# Fitting a helical minibinder to a DUF3575 protein

An exposed hydrophobic surface poses a problem of specificity: nonpolar side chains can cover it in many ways, yet a binder must settle into one. The target here was a DUF3575 domain-containing protein from Spirochaetales, possibly a single domain of it, with many nonpolar residues along its strands and helices. The binder had 64 residues and two helices.

Target sequence: MKKAVLATVMMLALFSAGAKEGSSLSVCLDIRSFDALFLPTLQAESVVRLHLDEEFSLRIPLSLTSDLLYNEARLWETGLFLDYHPFGNGAYLSVSLLQIGIFSGADKPEGGILYLNEVAFGYTWRIGKALYLEPRLSVRDPSGVFEDEYELVSRTFPDRSKFRFSVLFGWEFLSIPNF

Starting binder: MPEFAEAILQFFQEIQPEVVEKAREHGDGDDGEKRAEKLRGFFDFILAILRFFFSFHEERRARR

Predicted starting complex, target first:
Amino acid sequence: MKKAVLATVMMLALFSAGAKEGSSLSVCLDIRSFDALFLPTLQAESVVRLHLDEEFSLRIPLSLTSDLLYNEARLWETGLFLDYHPFGNGAYLSVSLLQIGIFSGADKPEGGILYLNEVAFGYTWRIGKALYLEPRLSVRDPSGVFEDEYELVSRTFPDRSKFRFSVLFGWEFLSIPNF
Amino acid sequence: MPEFAEAILQFFQEIQPEVVEKAREHGDGDDGEKRAEKLRGFFDFILAILRFFFSFHEERRARR
């Protein structure tokens, strides 16, 4: 019980820290979500991103994988990622602190919640006052701990690999100004 | 070190043994042990990444 209270307080403290002056919120869409027009697998993703300061951000992605040839199964993924910008520019490293997947649809694989993990490298390239493009390379299961989970995903969606290159289009819609 | 960095590290360090032990207890013999070792490995990986982020962050601040 005491550790559950500590976890709750820590999560509230993290979100409270994000509400400081200089922080901002954005939403992103992976423009590769349109790959379904040309490839047999849909891998759509959207992200809510909280920019804590110049070095750190949090991400909450929501993604959907559906194979147009296998119509019957869908994989939903969400989680919490921490981003670090080591050089004070757009370049960042990202790691999933918690990442889960849930299958839905007919003929879905057996199993409950899948625990997943990934890291990413990317660059947030501002193209306007509140807009940005963000090429990103993701590496799934970098530690190998979730090999069984990712093997199940690969059997269900053969076009998914260990690596994914994405380009996110982002809109920073809320900022807390510094005075 | 940023205050939220210490809180995140402390959270993961403090919950790791309880989560690992609870996973071991919910499994049947070998299955429980496999789950516990998987979760321990995940926590070790996450803590290593977080320590890298925050250590590099502190080193960069000190050089500025």

All structures and binding effects described here, however plausible, were computed rather than measured. Each mutant was built from the best design so far, the incumbent, and compared with it. Changes always refer to the binder, and target residues are identified as such.

## A7L, K38V, F54Y and H57F

A7L enlarged a side chain in the first helix, while K38V, F54Y and H57F altered the second. The starting design had no reliable placement on the target, so the old residues had no assignable contacts. Predicted affinity was lower, and the mutant's placement was just as uncertain.

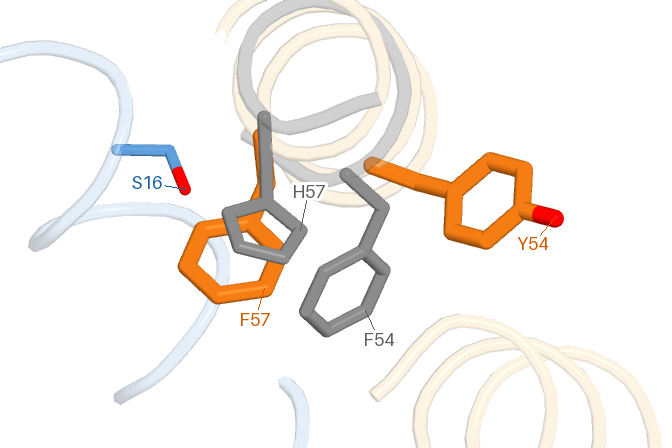
H57F and F54Y near target S16, with the old binder laid onto the new pose; old side chains are gray, new ones orange and target residues blue. In every panel, a dashed line is a polar contact in that particular model; the text counts only contacts that most of the models share.

## A7L, E18Y, F45H and R60S

A7L was next combined with the removal of two charges, E18 and R60, and a more polar ring at F45. This mutant came out behind in the prediction, with no dependable pose to explain why.

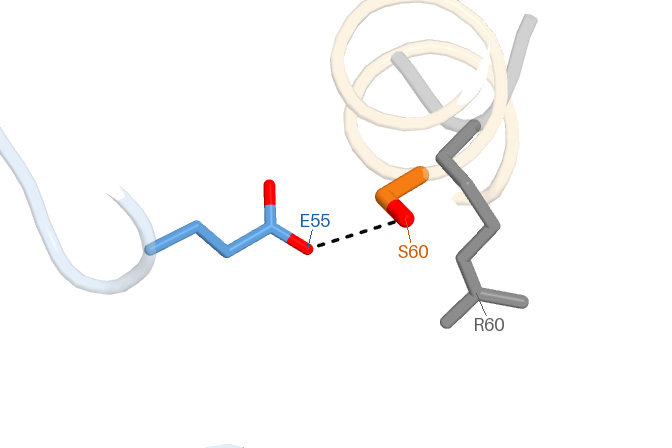
R60S near target E55, with the old binder superimposed on the new pose.

## F4L, I49G, L50F and F53I

These changes rearranged nonpolar bulk, three of them in the second helix. Predicted affinity was lower and the docking unresolved. Glycine may have weakened the helix, but its effect was not isolated.

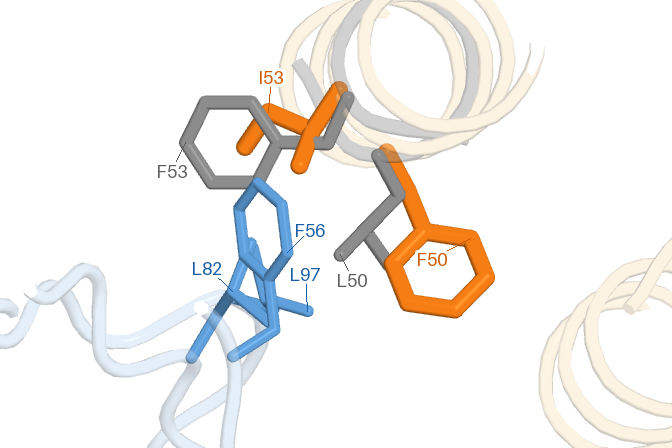
F53I and L50F near target F56, L82 and L97, with the old binder superimposed.

## G41I, F56L and H57V

Aliphatic side chains replaced a glycine and two rings in the second helix. The prediction put the mutant behind the starting design, again without a well-defined binding mode.

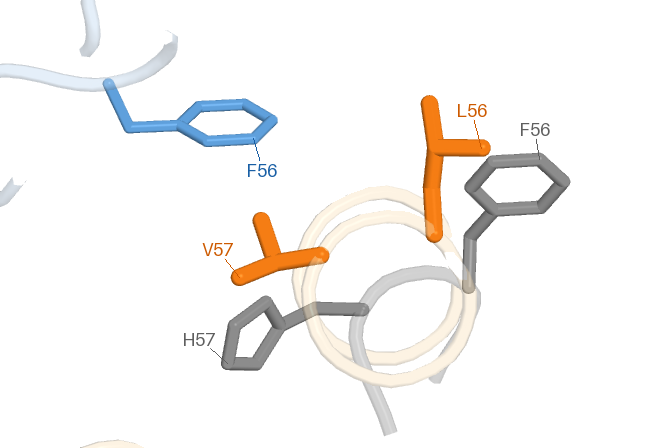
H57V and F56L near target F56, with the old binder superimposed.

## F12W and L50K

F12W enlarged a ring in the first helix, and L50K put a charge in the second. Predicted affinity was lower, and no contacts could be trusted to supply a reason.

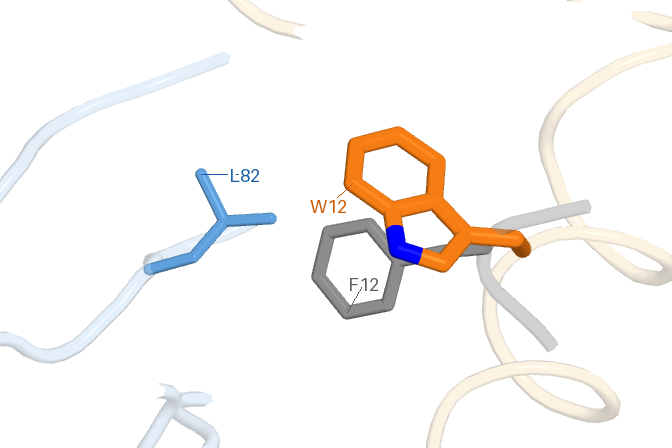
F12W near target L82, with the old binder superimposed.

## F12V, E18D, F45H and R60L

Two first-helix side chains were shortened, while the second helix became more polar at 45 and less polar at 60. The mutant came out behind in the prediction and found no convincing position.

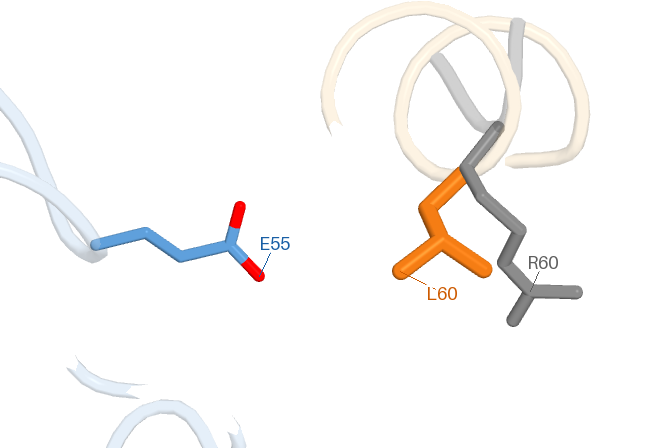
R60L near target E55, with the old binder superimposed.

## F4R and F53N

One phenylalanine in each helix became polar. Predicted affinity was lower, the pose stayed uncertain, and the starting design remained the incumbent.

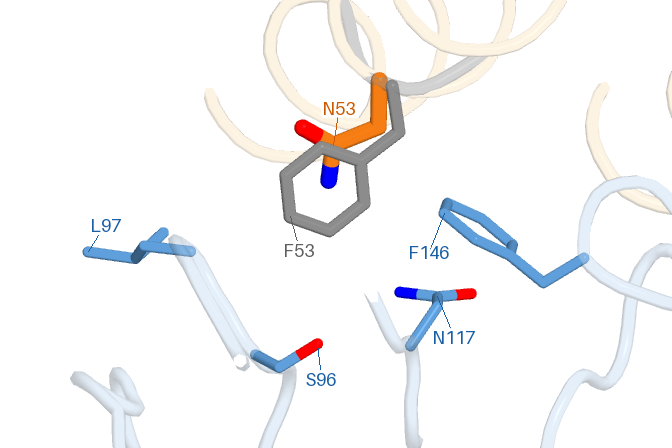
F53N near target S96, L97, N117 and F146, with the old binder superimposed.

## P2Y, F4Y, F42N and F53M

Two tyrosines entered near the amino terminus, and two second-helix phenylalanines became asparagine and methionine. None of the old residues had an established partner. Predicted affinity was far higher, and this mutant became the incumbent.

The binder now had a defined pose. Y4 lay against target L52, and M53 against target Y84, L93 and V95. N42 hydrogen-bonded to target N117 and touched target F146, while Y2 had no persistent partner. A polar match among nonpolar contacts may have fixed the helix's position, although no single change could be credited.

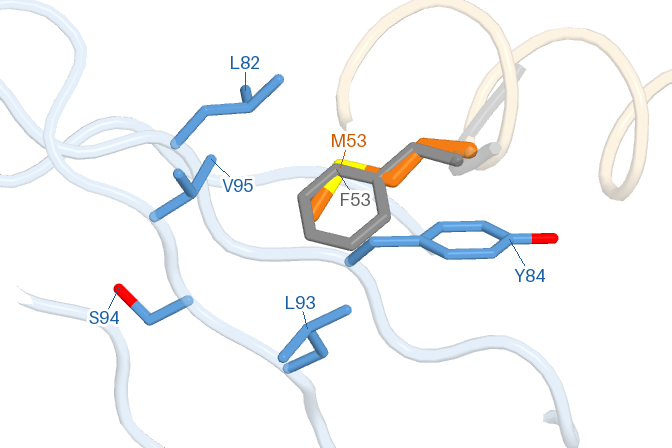
F53M with target L82, Y84, L93, S94 and V95.

## G41V

G41, in the second helix, had made no lasting contact with the target. The valine mutant came out ahead in the prediction and was carried forward. V41 rested on target V145, suggesting that a small nonpolar side chain covered surface that glycine had left bare. The earlier G41I had come with other changes and no defined pose, so it said little about this contact.

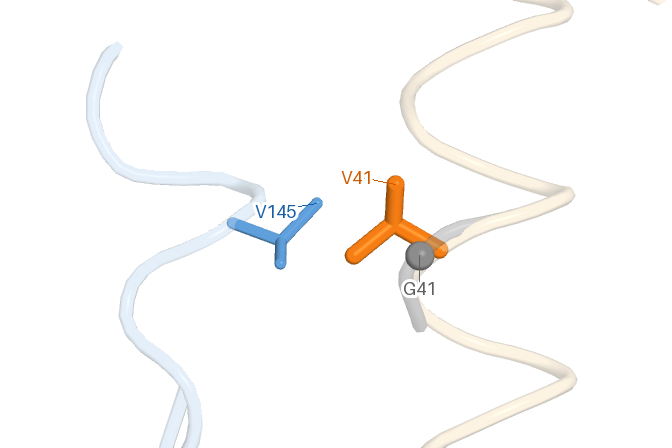
G41V with target V145.

## F12H and K22F

In the first helix, F12 had leaned on target L97 and K22 had only grazed target Y115. Predicted affinity was higher, and both changes were kept.

H12 retained little contact with target L97, but F22 settled on target I113. Nearby, binder H26 traded its packing on that isoleucine for a backbone hydrogen bond with target Y115, and binder D28 paired its backbone with that of target I113. Better seating against this target loop probably outweighed the contact lost at 12.

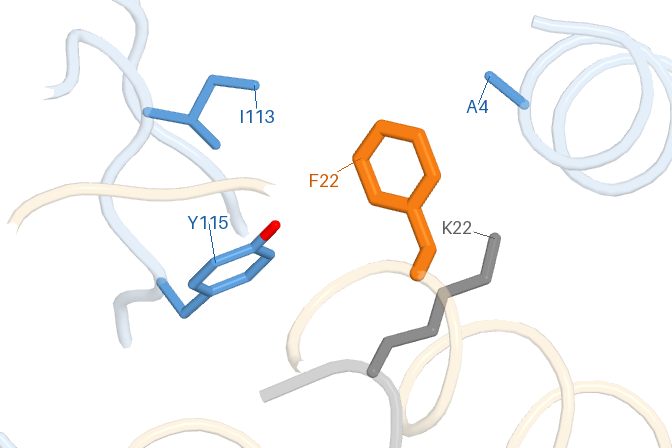
K22F with target A4, I113 and Y115.

## E14L, I15F and F22H

Along the first helix, E14 and I15 had brushed target M10 and L98 respectively, and F22 had covered target I113. The mutant came out far behind in the prediction.

L14 reached target A7 and M10, F15 met target L98, and H22 hydrogen-bonded to target Y115. However, both backbone bonds to the target loop disappeared, as did a salt bridge from binder K34 to target D148. The added packing apparently could not compensate.

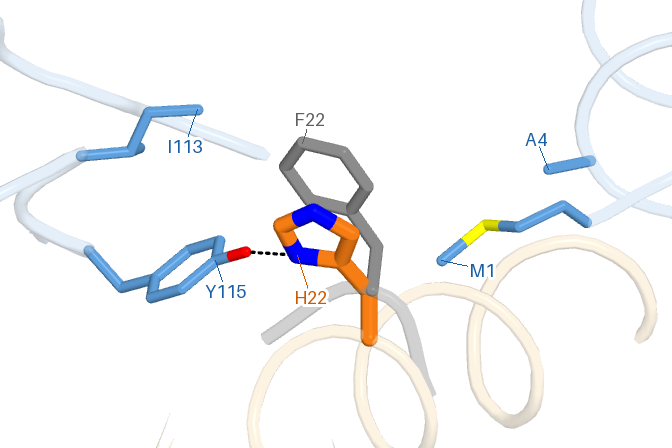
F22H with target M1, A4, I113 and Y115.

## F11Y, I15V, E21D and F45L

F11 had nestled among target M10, M11, L14 and L80, and F45 against target P142 and S143. I15 had skimmed target L98, while E21 had no regular partner. Predicted affinity was essentially unchanged, and the incumbent stayed.

Y11 still touched target M10 and L80, V15 and D21 had no stable contacts, and L45 made only slight ones. New contacts from binder Y4 and F43 may have offset the losses.

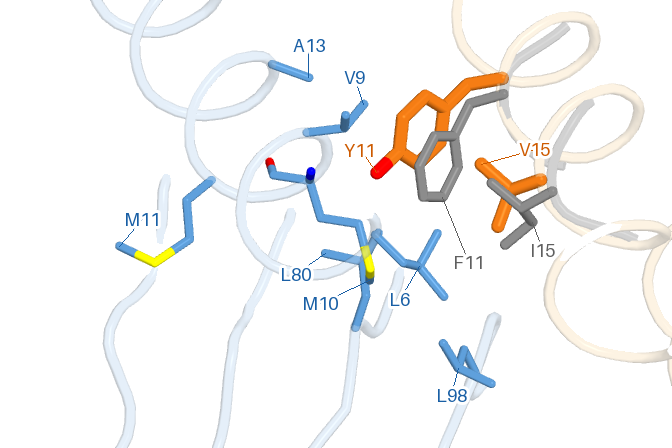
F11Y and I15V with target residues including M10, M11, L80 and L98.

## D28F, F56D and H57Y

D28, in the loop between the helices, had touched target L114 and bonded through its backbone to target I113. In the second helix, F56 had lain on target Y84 and P86, and H57 on target E55, F56 and Y84. Predicted affinity was higher, making this the new incumbent.

F28 kept the backbone bond and extended its reach to target D148, E149 and L152. D56 hydrogen-bonded to target Y84, while Y57 preserved the histidine's contacts, including a backbone hydrogen bond with that tyrosine. Wider packing at 28 and the removal of a charge near two target acids may both have helped, though the changes were not separated.

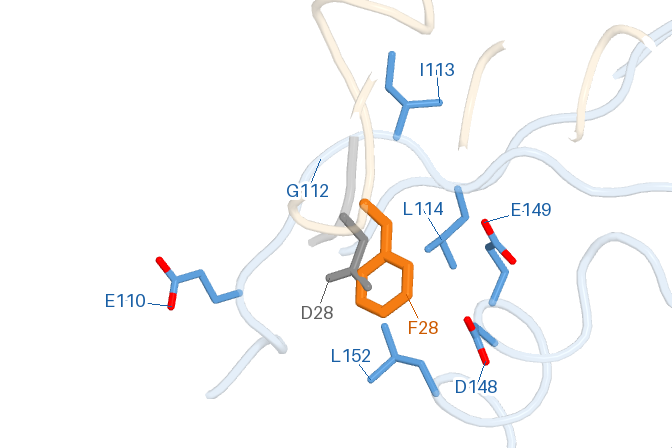
D28F with target I113, L114, D148, E149 and L152, among others.

## A23I, I49V, L50W and M53I

A23, in the first helix, had touched target Y115. In the second, I49 and L50 had met target V95 and L97 respectively, and M53 had spanned target F56, L82, Y84, L93 and V95. The prediction placed the mutant far behind.

I23 and V49 kept their partners and W50 added target L82 and V95, but I53 held only target F56 and Y84. Binder H26 also lost its backbone bond. Branched isoleucine probably lacked methionine's reach across the strands, although the other changes may have contributed.

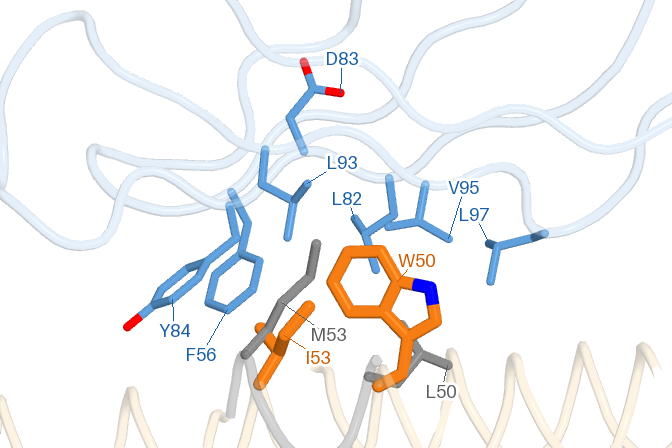
M53I and L50W with target F56, L82, Y84, L93, V95 and L97, among others.

## F11I and R60I

F11 had occupied the patch around target M10 and L80. R60, late in the second helix, had lain along target P86 and F87 and hydrogen-bonded to the proline's backbone. Predicted affinity was much lower.

Neither isoleucine stayed in touch with the target, and binder Y2 lost its contacts with target D53 and F56. Both positions seemed to need longer side chains, consistent with the earlier tolerance of Y11, but the loss could not be divided between them.

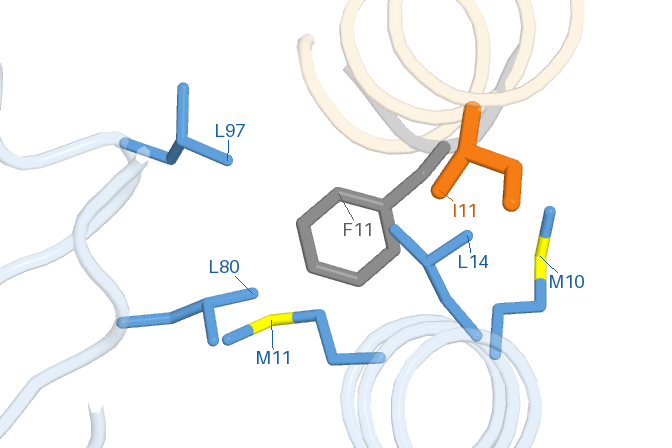
F11I with target M10, M11, L14, L80 and L97.

## F22H, F28G and Y57H

F22 had rested on target A4 and I113, F28 on target L114 and the nearby helix, and Y57 on target E55, F56 and Y84. This mutant came out behind in the prediction.

H57 matched the tyrosine's contacts, whereas G28 lost all of the phenylalanine's. H22 kept target I113 and again hydrogen-bonded to target Y115, and again binder H26 lost its backbone bond to that residue. A looser grip on the target loop was the likely cause.

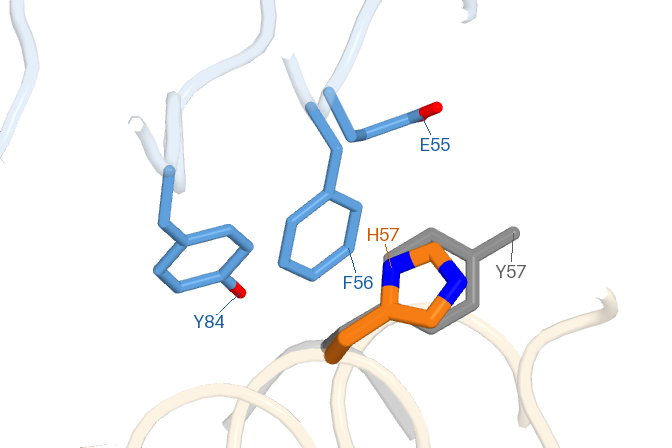
Y57H with target E55, F56 and Y84.

## F28I and V41A

F28 had packed around target L114 and L152, and V41 against target V145. The prediction left mutant and incumbent about level, so neither change was adopted.

I28 preserved the backbone bond and both leucine contacts and added target F103 and G112, while A41 still reached target V145. Position 28 thus appeared to need nonpolar bulk more than an aromatic ring.

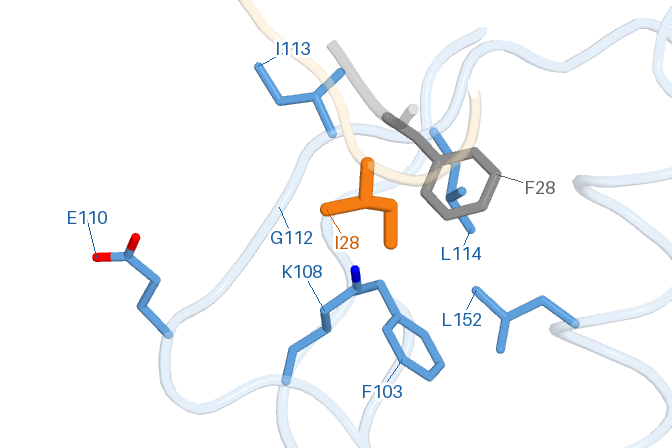
F28I with target F103, G112, I113, L114 and L152, among others.

## V19E and F52Y

V19, in the first helix, had contacted target L98, and F52, in the second, target L93. Predicted affinity was far lower.

The pose shifted. E19 formed a salt bridge with target K3 and a hydrogen bond with target Y115, and Y52 touched target Y84 and L93, but binder Y2 lost its contacts. A carboxylate facing a leucine is costly to bury and may have driven the rearrangement, though F52Y was not tested alone.

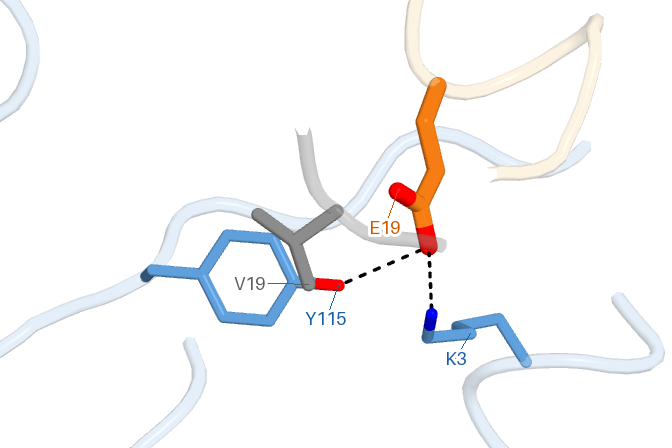
V19E near target K3 and Y115, with the old binder superimposed.

## The resulting design

The best design was the incumbent established by D28F, F56D and H57Y, which also carried P2Y, F4Y, F12H, K22F, G41V, F42N and F53M. Its predicted affinity was far higher than that of the start, and its interface was modelled with confidence.

Final binder: MYEYAEAILQFHQEIQPEVVEFAREHGFGDDGEKRAEKLRVNFDFILAILRFMFSDYEERRARR

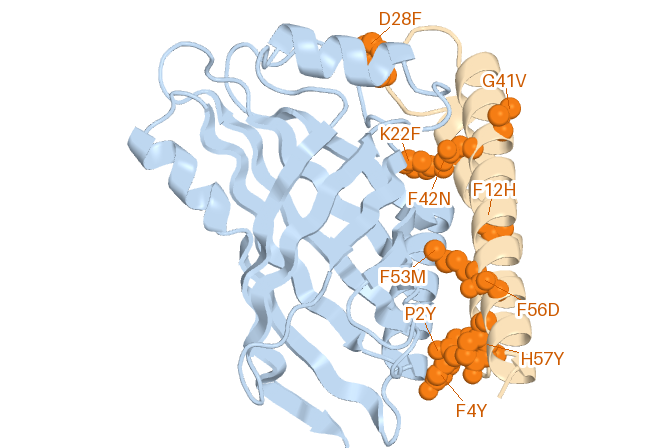
The final complex, with the target pale blue, the binder pale orange and side chains that differ from the start as orange spheres.

## What the target wants

The predictions favored a nonpolar core supported by well-placed hydrogen bonds. On the target's strands, that meant a long, flexible M53 flanked by hydrophobic residues at 49, 50, 52 and 54, with nonpolar V19 over target L98. An aromatic ring suited position 11, against target M10 and L80. Near target I113 to Y115, the preferred designs had phenylalanine at 22, a bulky hydrophobe at 28 and intact backbone bonds from 26 and 28.

A small nonpolar residue at 41 served target V145, beside N42 at target N117. The far end was held by Y2 and Y4 near target L52 and D53, by D56 and a ring at 57 on target Y84, and by R60 at the backbone of target P86.

The predictions argued against isoleucine at 11, 53 or 60, histidine at 22, glycine at 28 and glutamate at 19, although each was tested only alongside other changes. New contacts did not raise predicted affinity when they came at the expense of the backbone bonds to the target's loop.